How does a binder grip a surface made largely of loops, where positive and negative side chains sit side by side? A charge that suits one neighbour may repel the next, and any polar group that gets buried must be compensated for the water it loses. We meet this problem on bacterial HisH 1, a subunit of imidazole glycerol phosphate synthase.

Here is the target: MITGSTRRFPERLTSGGEILKIPHMGWNSVNFKREHTVFAKINPEAEFYFVHSYYPAPSDMDVVLGTTDYGITFCSVLAFKNLVAMQFHPEKSGRPGLQILKNFCAWRGSA

And here is our starting binder, a nanobody: QVQLQESGGGLVQPGGSLRLSCAASGTTVSRFRYGWYRQAPGKERELVASISNRGRTTYAESVEGRFTISRDNVKNTLYLQMNSLKPEDTAMYYCRDYGYDSWGQGTQVTVSS

Modelled complex:
Amino acid sequence: MITGSTRRFPERLTSGGEILKIPHMGWNSVNFKREHTVFAKINPEAEFYFVHSYYPAPSDMDVVLGTTDYGITFCSVLAFKNLVAMQFHPEKSGRPGLQILKNFCAWRGSA
Amino acid sequence: QVQLQESGGGLVQPGGSLRLSCAASGTTVSRFRYGWYRQAPGKERELVASISNRGRTTYAESVEGRFTISRDNVKNTLYLQMNSLKPEDTAMYYCRDYGYDSWGQGTQVTVSS
Repeated sequence: MITGSTRRFPERLTSGGEILKIPHMGWNSVNFKREHTVFAKINPEAEFYFVHSYYPAPSDMDVVLGTTDYGITFCSVLAFKNLVAMQFHPEKSGRPGLQILKNFCAWRGSA
Repeated sequence: QVQLQESGGGLVQPGGSLRLSCAASGTTVSRFRYGWYRQAPGKERELVASISNRGRTTYAESVEGRFTISRDNVKNTLYLQMNSLKPEDTAMYYCRDYGYDSWGQGTQVTVSS
């Protein structure tokens, strides 16, 4: 079980002095905290497709595998035991997304 | 609380070398991915090099073959060896701990004749 909350992006979210639109929509990167089999062979500069107004805020930071910056830094990838969850759409994220799907199909559900 | 302290920056001539250090406390360099970023005036911060918790490294194309990221798990310290420095490497260099999303204060590297 993963505990925490679901939060909405602030109404006046800014980055570099510019107001960012909500929902977060478009291509963005993931800052992976550590290696995981499902995300093997992913270029660290790869971008993925996001479209969301809410994000998970886990209580236990050890389950946060990756974060993304969109005015704030939020949890974009979770991993715990045989569970992996990602905020972005791998099926819409080009070759890096296809690599994740390939890795997931081969993954035996262990860290 | 996590603290990252960069050092080793300075003024160097083109073709020279510098070794940057990032001493970490309140975190463990072997547990998480770490990165060196740089930011030149008027530009966005860019990733220069990263090292995973399993020791796999990546480099920006502009520095590959010239820079080497490494770490010393006993000293809990991250390093960036920078060789064959060019004027375009001039920037503030930052250490990043991906585990706690923490940044150091930066160390200035200036390459000019």

All the structures and binding effects we discuss are inferred by computation, not observed in experiments. Residues are numbered sequentially along each chain, not by an antibody scheme. Each design modifies the current lead, which at first is the starting nanobody.

## Design 1: S52K

We begin with S52K in the binder's CDR2 loop, where Ser52 hydrogen-bonds to the target's Glu35 and rests against it. The mutation is predicted to make binding far worse, so the lead stands. No reliable bound structure emerges. Lysine beside glutamate looks attractive on paper, but a long cation may fit poorly so near the target's Arg34.

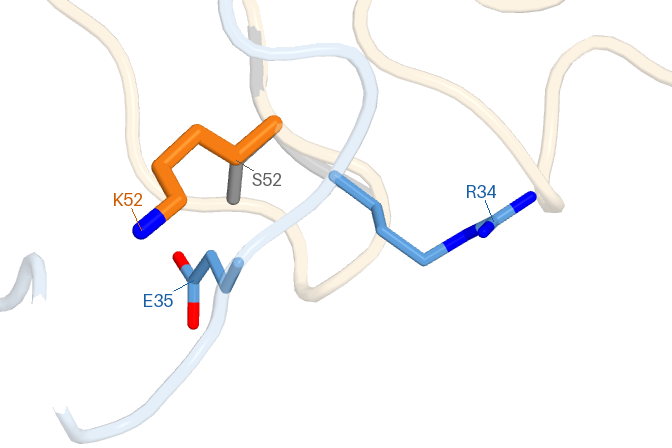
S52K laid onto the earlier design's pose near target Arg34 and Glu35, with the old side chain gray, the new one orange and target residues blue. The close-ups each come from a single predicted structure, whose polar contacts are dashed; the discussion ignores those that don't recur across predictions.

## Design 2: S52F

S52F replaces the same serine, and its hydrogen bond to target Glu35, with an aromatic ring. The predicted effect on binding is essentially nothing, and we keep the lead. Phe52 lies against the target's Arg34 and Glu35, but the binder's Arg54 loses its salt bridge to Glu35. Gains and losses may cancel.

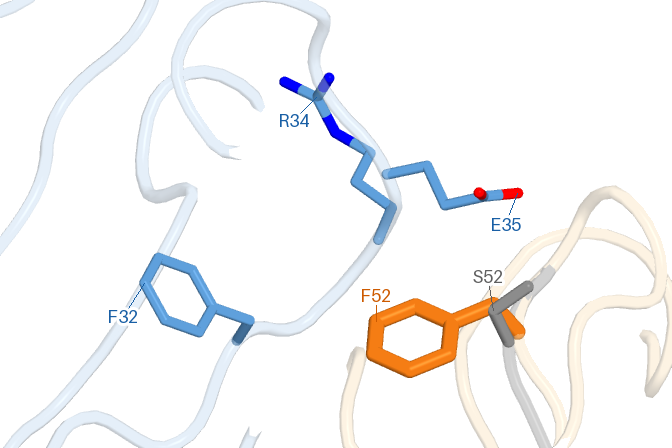
S52F beside the target's Phe32, Arg34 and Glu35.

## Design 3: N53D

Next door, the binder's Asn53 leans on target Arg34 and hydrogen-bonds to the backbone of Glu35. Against the current lead, N53D ranks higher for predicted binding, and we carry it forward. Aspartate preserves both interactions with nearly the same shape. Attraction to Arg34 plausibly outweighs the like charge of nearby Glu35, although no salt bridge appears.

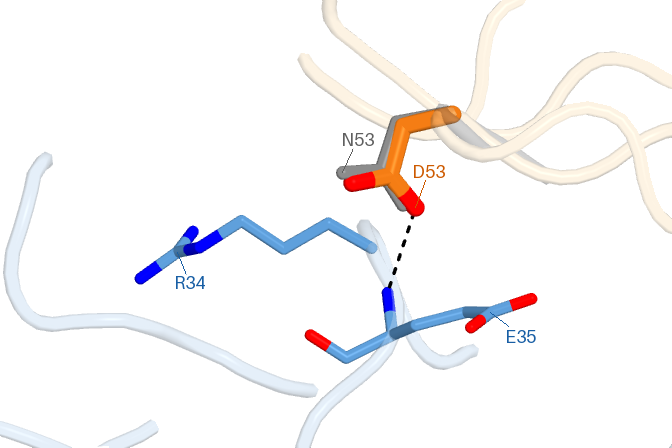
N53D with target Arg34 and Glu35.

## Design 4: S52N

S52N offers a larger polar group in place of the serine that bonds to target Glu35. Predicted affinity sinks far below the current lead's, and we drop the mutation. The variant has no convincing docked arrangement. Evidently, being able to hydrogen-bond is not enough here; the geometry probably matters too.

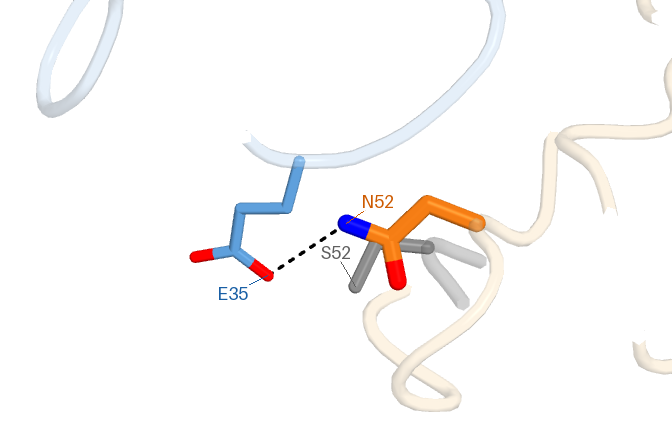
S52N next to the target's Glu35.

## Design 5: T58N

Further along CDR2, the binder's Thr58 sits against target Pro44. With T58N, the nanobody is expected to bind about as before, so the threonine stays. Asparagine keeps the proline contact, and the binder's Arg33 picks up a hydrogen bond to the backbone of target Phe32, with no clear net benefit.

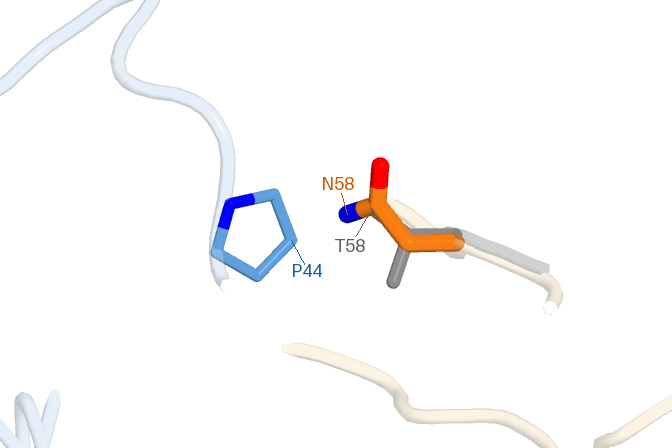
T58N and the target's Pro44.

## Design 6: S52F

We return to S52F, again removing the hydrogen bond to target Glu35, but now with Asp53 in the binder. This improves predicted binding, and N53D+S52F becomes the current lead. The ring again covers target Arg34 and Glu35, while the close approach between Asp53 and Glu35 disappears. Relief of that repulsion could explain why the same mutation helps in this background, despite some lost packing by the binder's Arg56 and Tyr98.

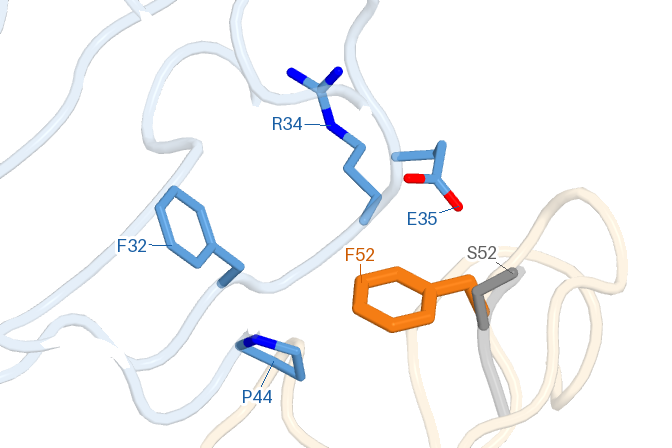
S52F among target Phe32, Arg34, Glu35 and Pro44.

## Design 7: G99D

In CDR3, the binder's Gly99 hydrogen-bonds through its backbone to target Lys33. G99D ranks far below the current lead for predicted binding and is discarded. No credible complex is found. Although aspartate could in principle pair with the lysine, the loop may need glycine's small size or unusual backbone freedom.

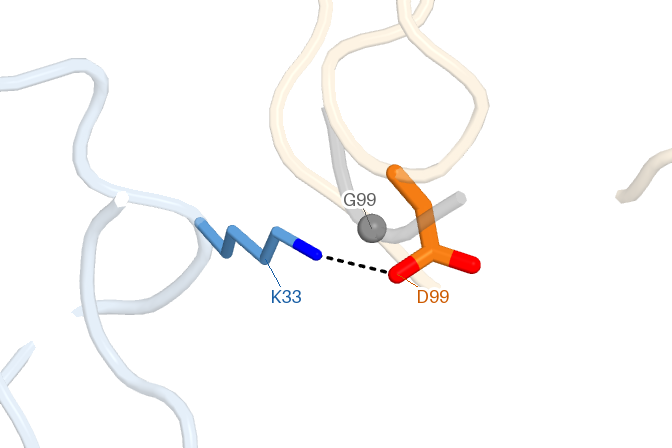
G99D near the target's Lys33.

## Design 8: F52Y

F52Y adds a hydroxyl to the binder ring that lies on target Arg34 and Glu35. Computed affinity falls below the current lead's, so phenylalanine remains. Tyrosine touches the same residues, and the binder's Tyr100 newly reaches target Met61. These contacts do not explain the loss, though the hydroxyl may be costly to bury without a partner.

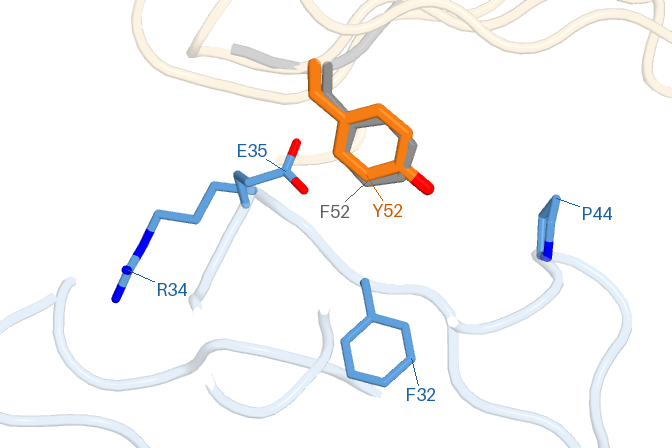
F52Y with target Phe32, Arg34, Glu35 and Pro44.

## Design 9: G99E

G99E puts a longer acid on the glycine whose backbone bonds to target Lys33. The nanobody is predicted to bind far worse, and the lead is unchanged. Again the model cannot place the binder with confidence. Extra reach does not rescue an acid here, which fits a need for glycine, although uncharged replacements remain untested.

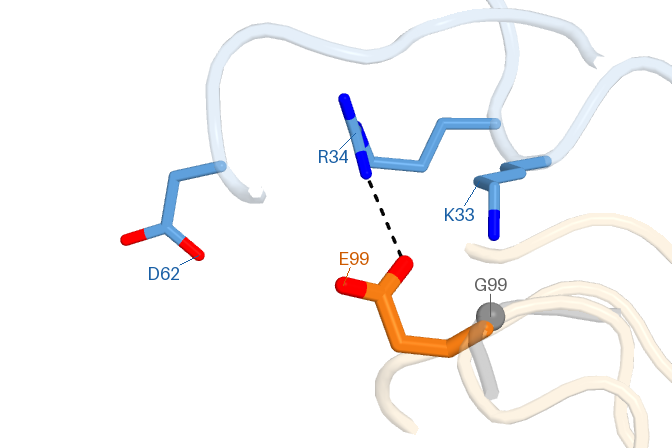
G99E shown with target Lys33, Arg34 and Asp62.

## Design 10: F52P

F52P exchanges the aromatic ring over target Arg34 and Glu35 for proline. This sharply reduces predicted binding, so we set it aside. No dependable binding mode is left to inspect. Proline offers less surface, lacks a backbone NH and restricts the chain, so it may distort CDR2.

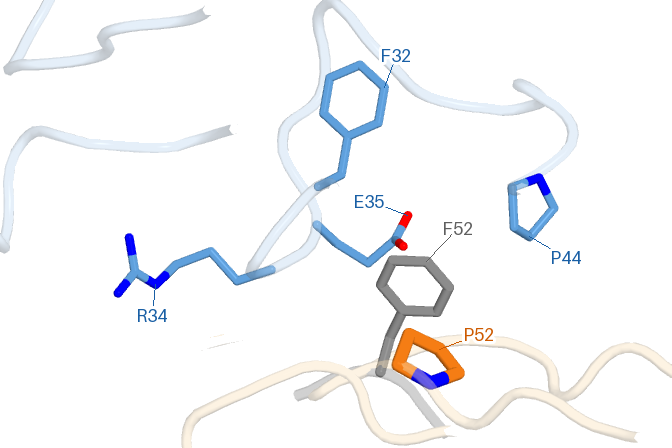
F52P amid the target's Phe32, Arg34, Glu35 and Pro44.

## Design 11: R54Y

In the current lead, the binder's Arg54 lies along target Glu35. R54Y ranks far lower for predicted binding, and we retain arginine. Tyrosine still touches Glu35, and the binder's Arg96 and Tyr98 even gain contacts with target Asn31. The likely cost is the loss of positive charge near the glutamate, which touching alone cannot replace.

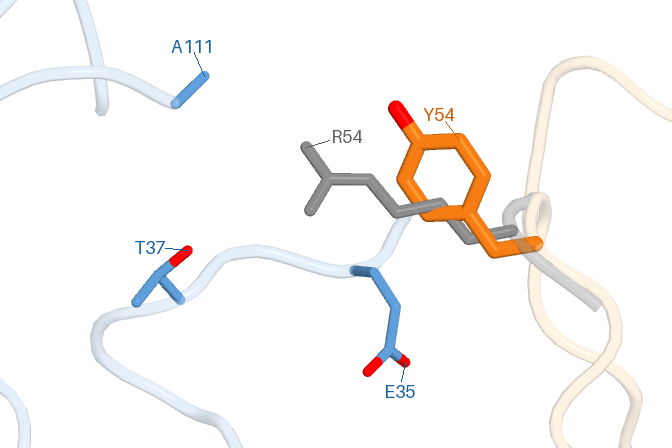
R54Y with target Glu35, Thr37 and Ala111.

## Design 12: R31G

Over in CDR1, R31G removes the binder side chain that forms a salt bridge with target Asp62. Predicted affinity stays about level, and the lead keeps its arginine. Glycine only grazes target Arg34, while the binder's Leu47 gains contact with target Pro44, and its Arg96 and Tyr98 with target Asn31. Either these compensate, or the salt bridge is worth little.

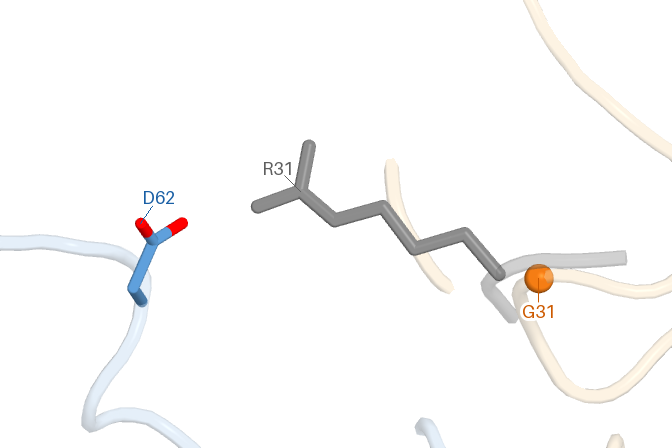
R31G opposite the target's Asp62.

## Design 13: R96Q

The binder's Arg96, in CDR3, now only brushes target Asn31. R96Q is expected to weaken binding, so it is not adopted. Glutamine makes no persistent contact with the target, though the binder's Asp53 and Tyr98 gain interactions. So faint an original contact hardly explains the drop; arginine may support the loop or contribute charge at a distance.

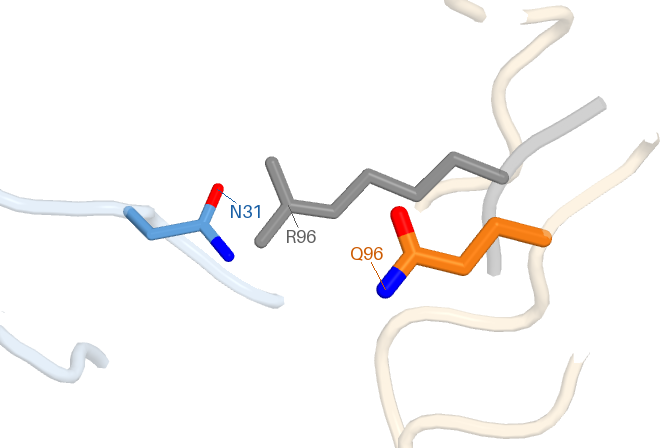
R96Q and the target's Asn31.

## Design 14: D53H

D53H changes the binder aspartate that rests on target Arg34 and bonds to the Glu35 backbone. Predicted binding is greatly reduced, and Asp53 stays. The complex has no well-defined structure. Histidine is bulkier than either asparagine or aspartate and lacks the negative charge, so both shape and electrostatics may count against it.

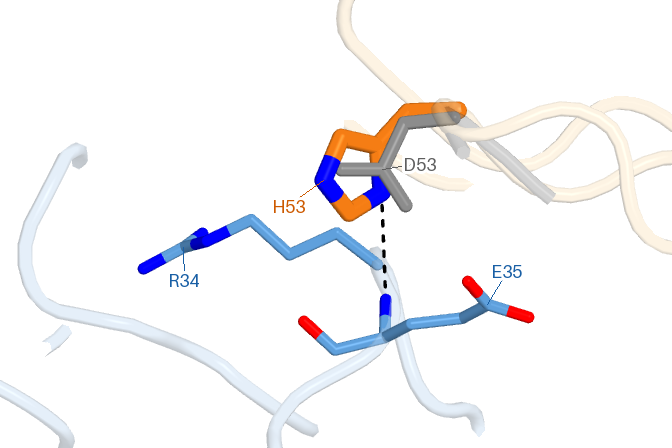
D53H beside target Arg34 and Glu35.

## Design 15: D101H

The binder's Asp101, in CDR3, makes only glancing contact with target Lys33. D101H ranks below the current lead for predicted binding and is left behind. Histidine actually makes fuller contact, against target Lys33 and Thr67. That added packing probably fails to repay the loss of a negative charge near the lysine.

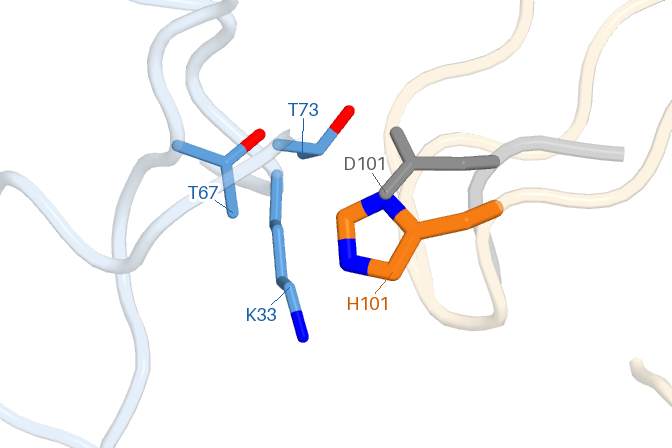
D101H with the target's Lys33, Thr67 and Thr73.

## Design 16: T58N

We revisit T58N at the binder threonine touching target Pro44, now with Phe52 present. Predicted affinity rises above the current lead's, and we keep the mutation. Asn58 still meets Pro44, and the new contacts lie elsewhere. The binder's Leu47 reaches target Glu45, Phe52 meets target Phe32, and Arg56 hydrogen-bonds to the backbone of target Ile42. Asparagine may let the phenylalanine-bearing loop settle more snugly.

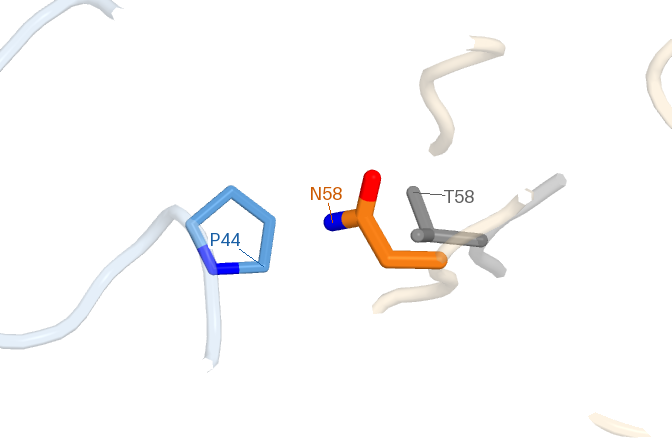
T58N alongside target Pro44.

## What this target asks for

The overall best design is S52F+N53D+T58N: QVQLQESGGGLVQPGGSLRLSCAASGTTVSRFRYGWYRQAPGKERELVASIFDRGRTNYAESVEGRFTISRDNVKNTLYLQMNSLKPEDTAMYYCRDYGYDSWGQGTQVTVSS

It is predicted to bind far better than the starting nanobody, with moderate confidence in the modelled interface.

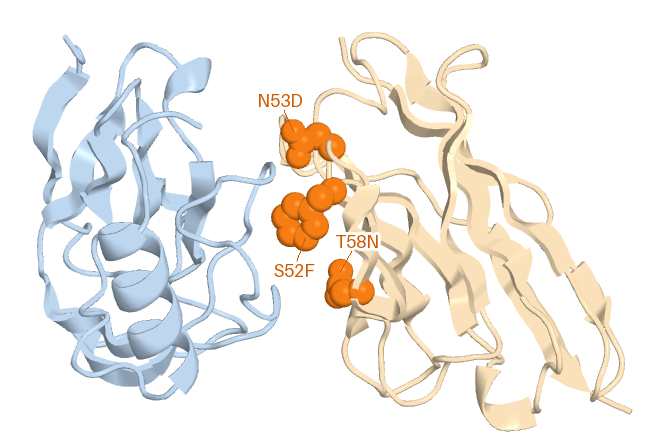
The whole final complex, with the target pale blue, the binder pale orange and the side chains that differ from the start as orange spheres.

The predictions favor an interface carried by CDR2. At binder position 52 they prefer phenylalanine, spread across target Phe32, Arg34, Glu35 and Pro44. Position 53 suits a compact acid beside target Arg34, and position 54 an arginine near Glu35, which also forms a salt bridge with the binder's Arg56. Asparagine is preferred at 58, against target Pro44. Context matters: Phe52 helps only once Asp53 is present, and Asn58 only once Phe52 has joined it.

Outside CDR2, the binder's Arg33 bonds to the backbone of target Phe32 and Lys33 and pairs with Glu45, although it is never varied here. The predictions also favor keeping the binder's Gly99, Arg96 and Asp101, while its Arg31 appears dispensable.

They argue against lysine, asparagine, proline or tyrosine at binder position 52, histidine at 53 or 101, tyrosine at 54, glutamine at 96, and acids at 99. On this surface, the models favor aromatic packing flanked by well-placed charges, and extra contact does not seem to make up for losing those charges.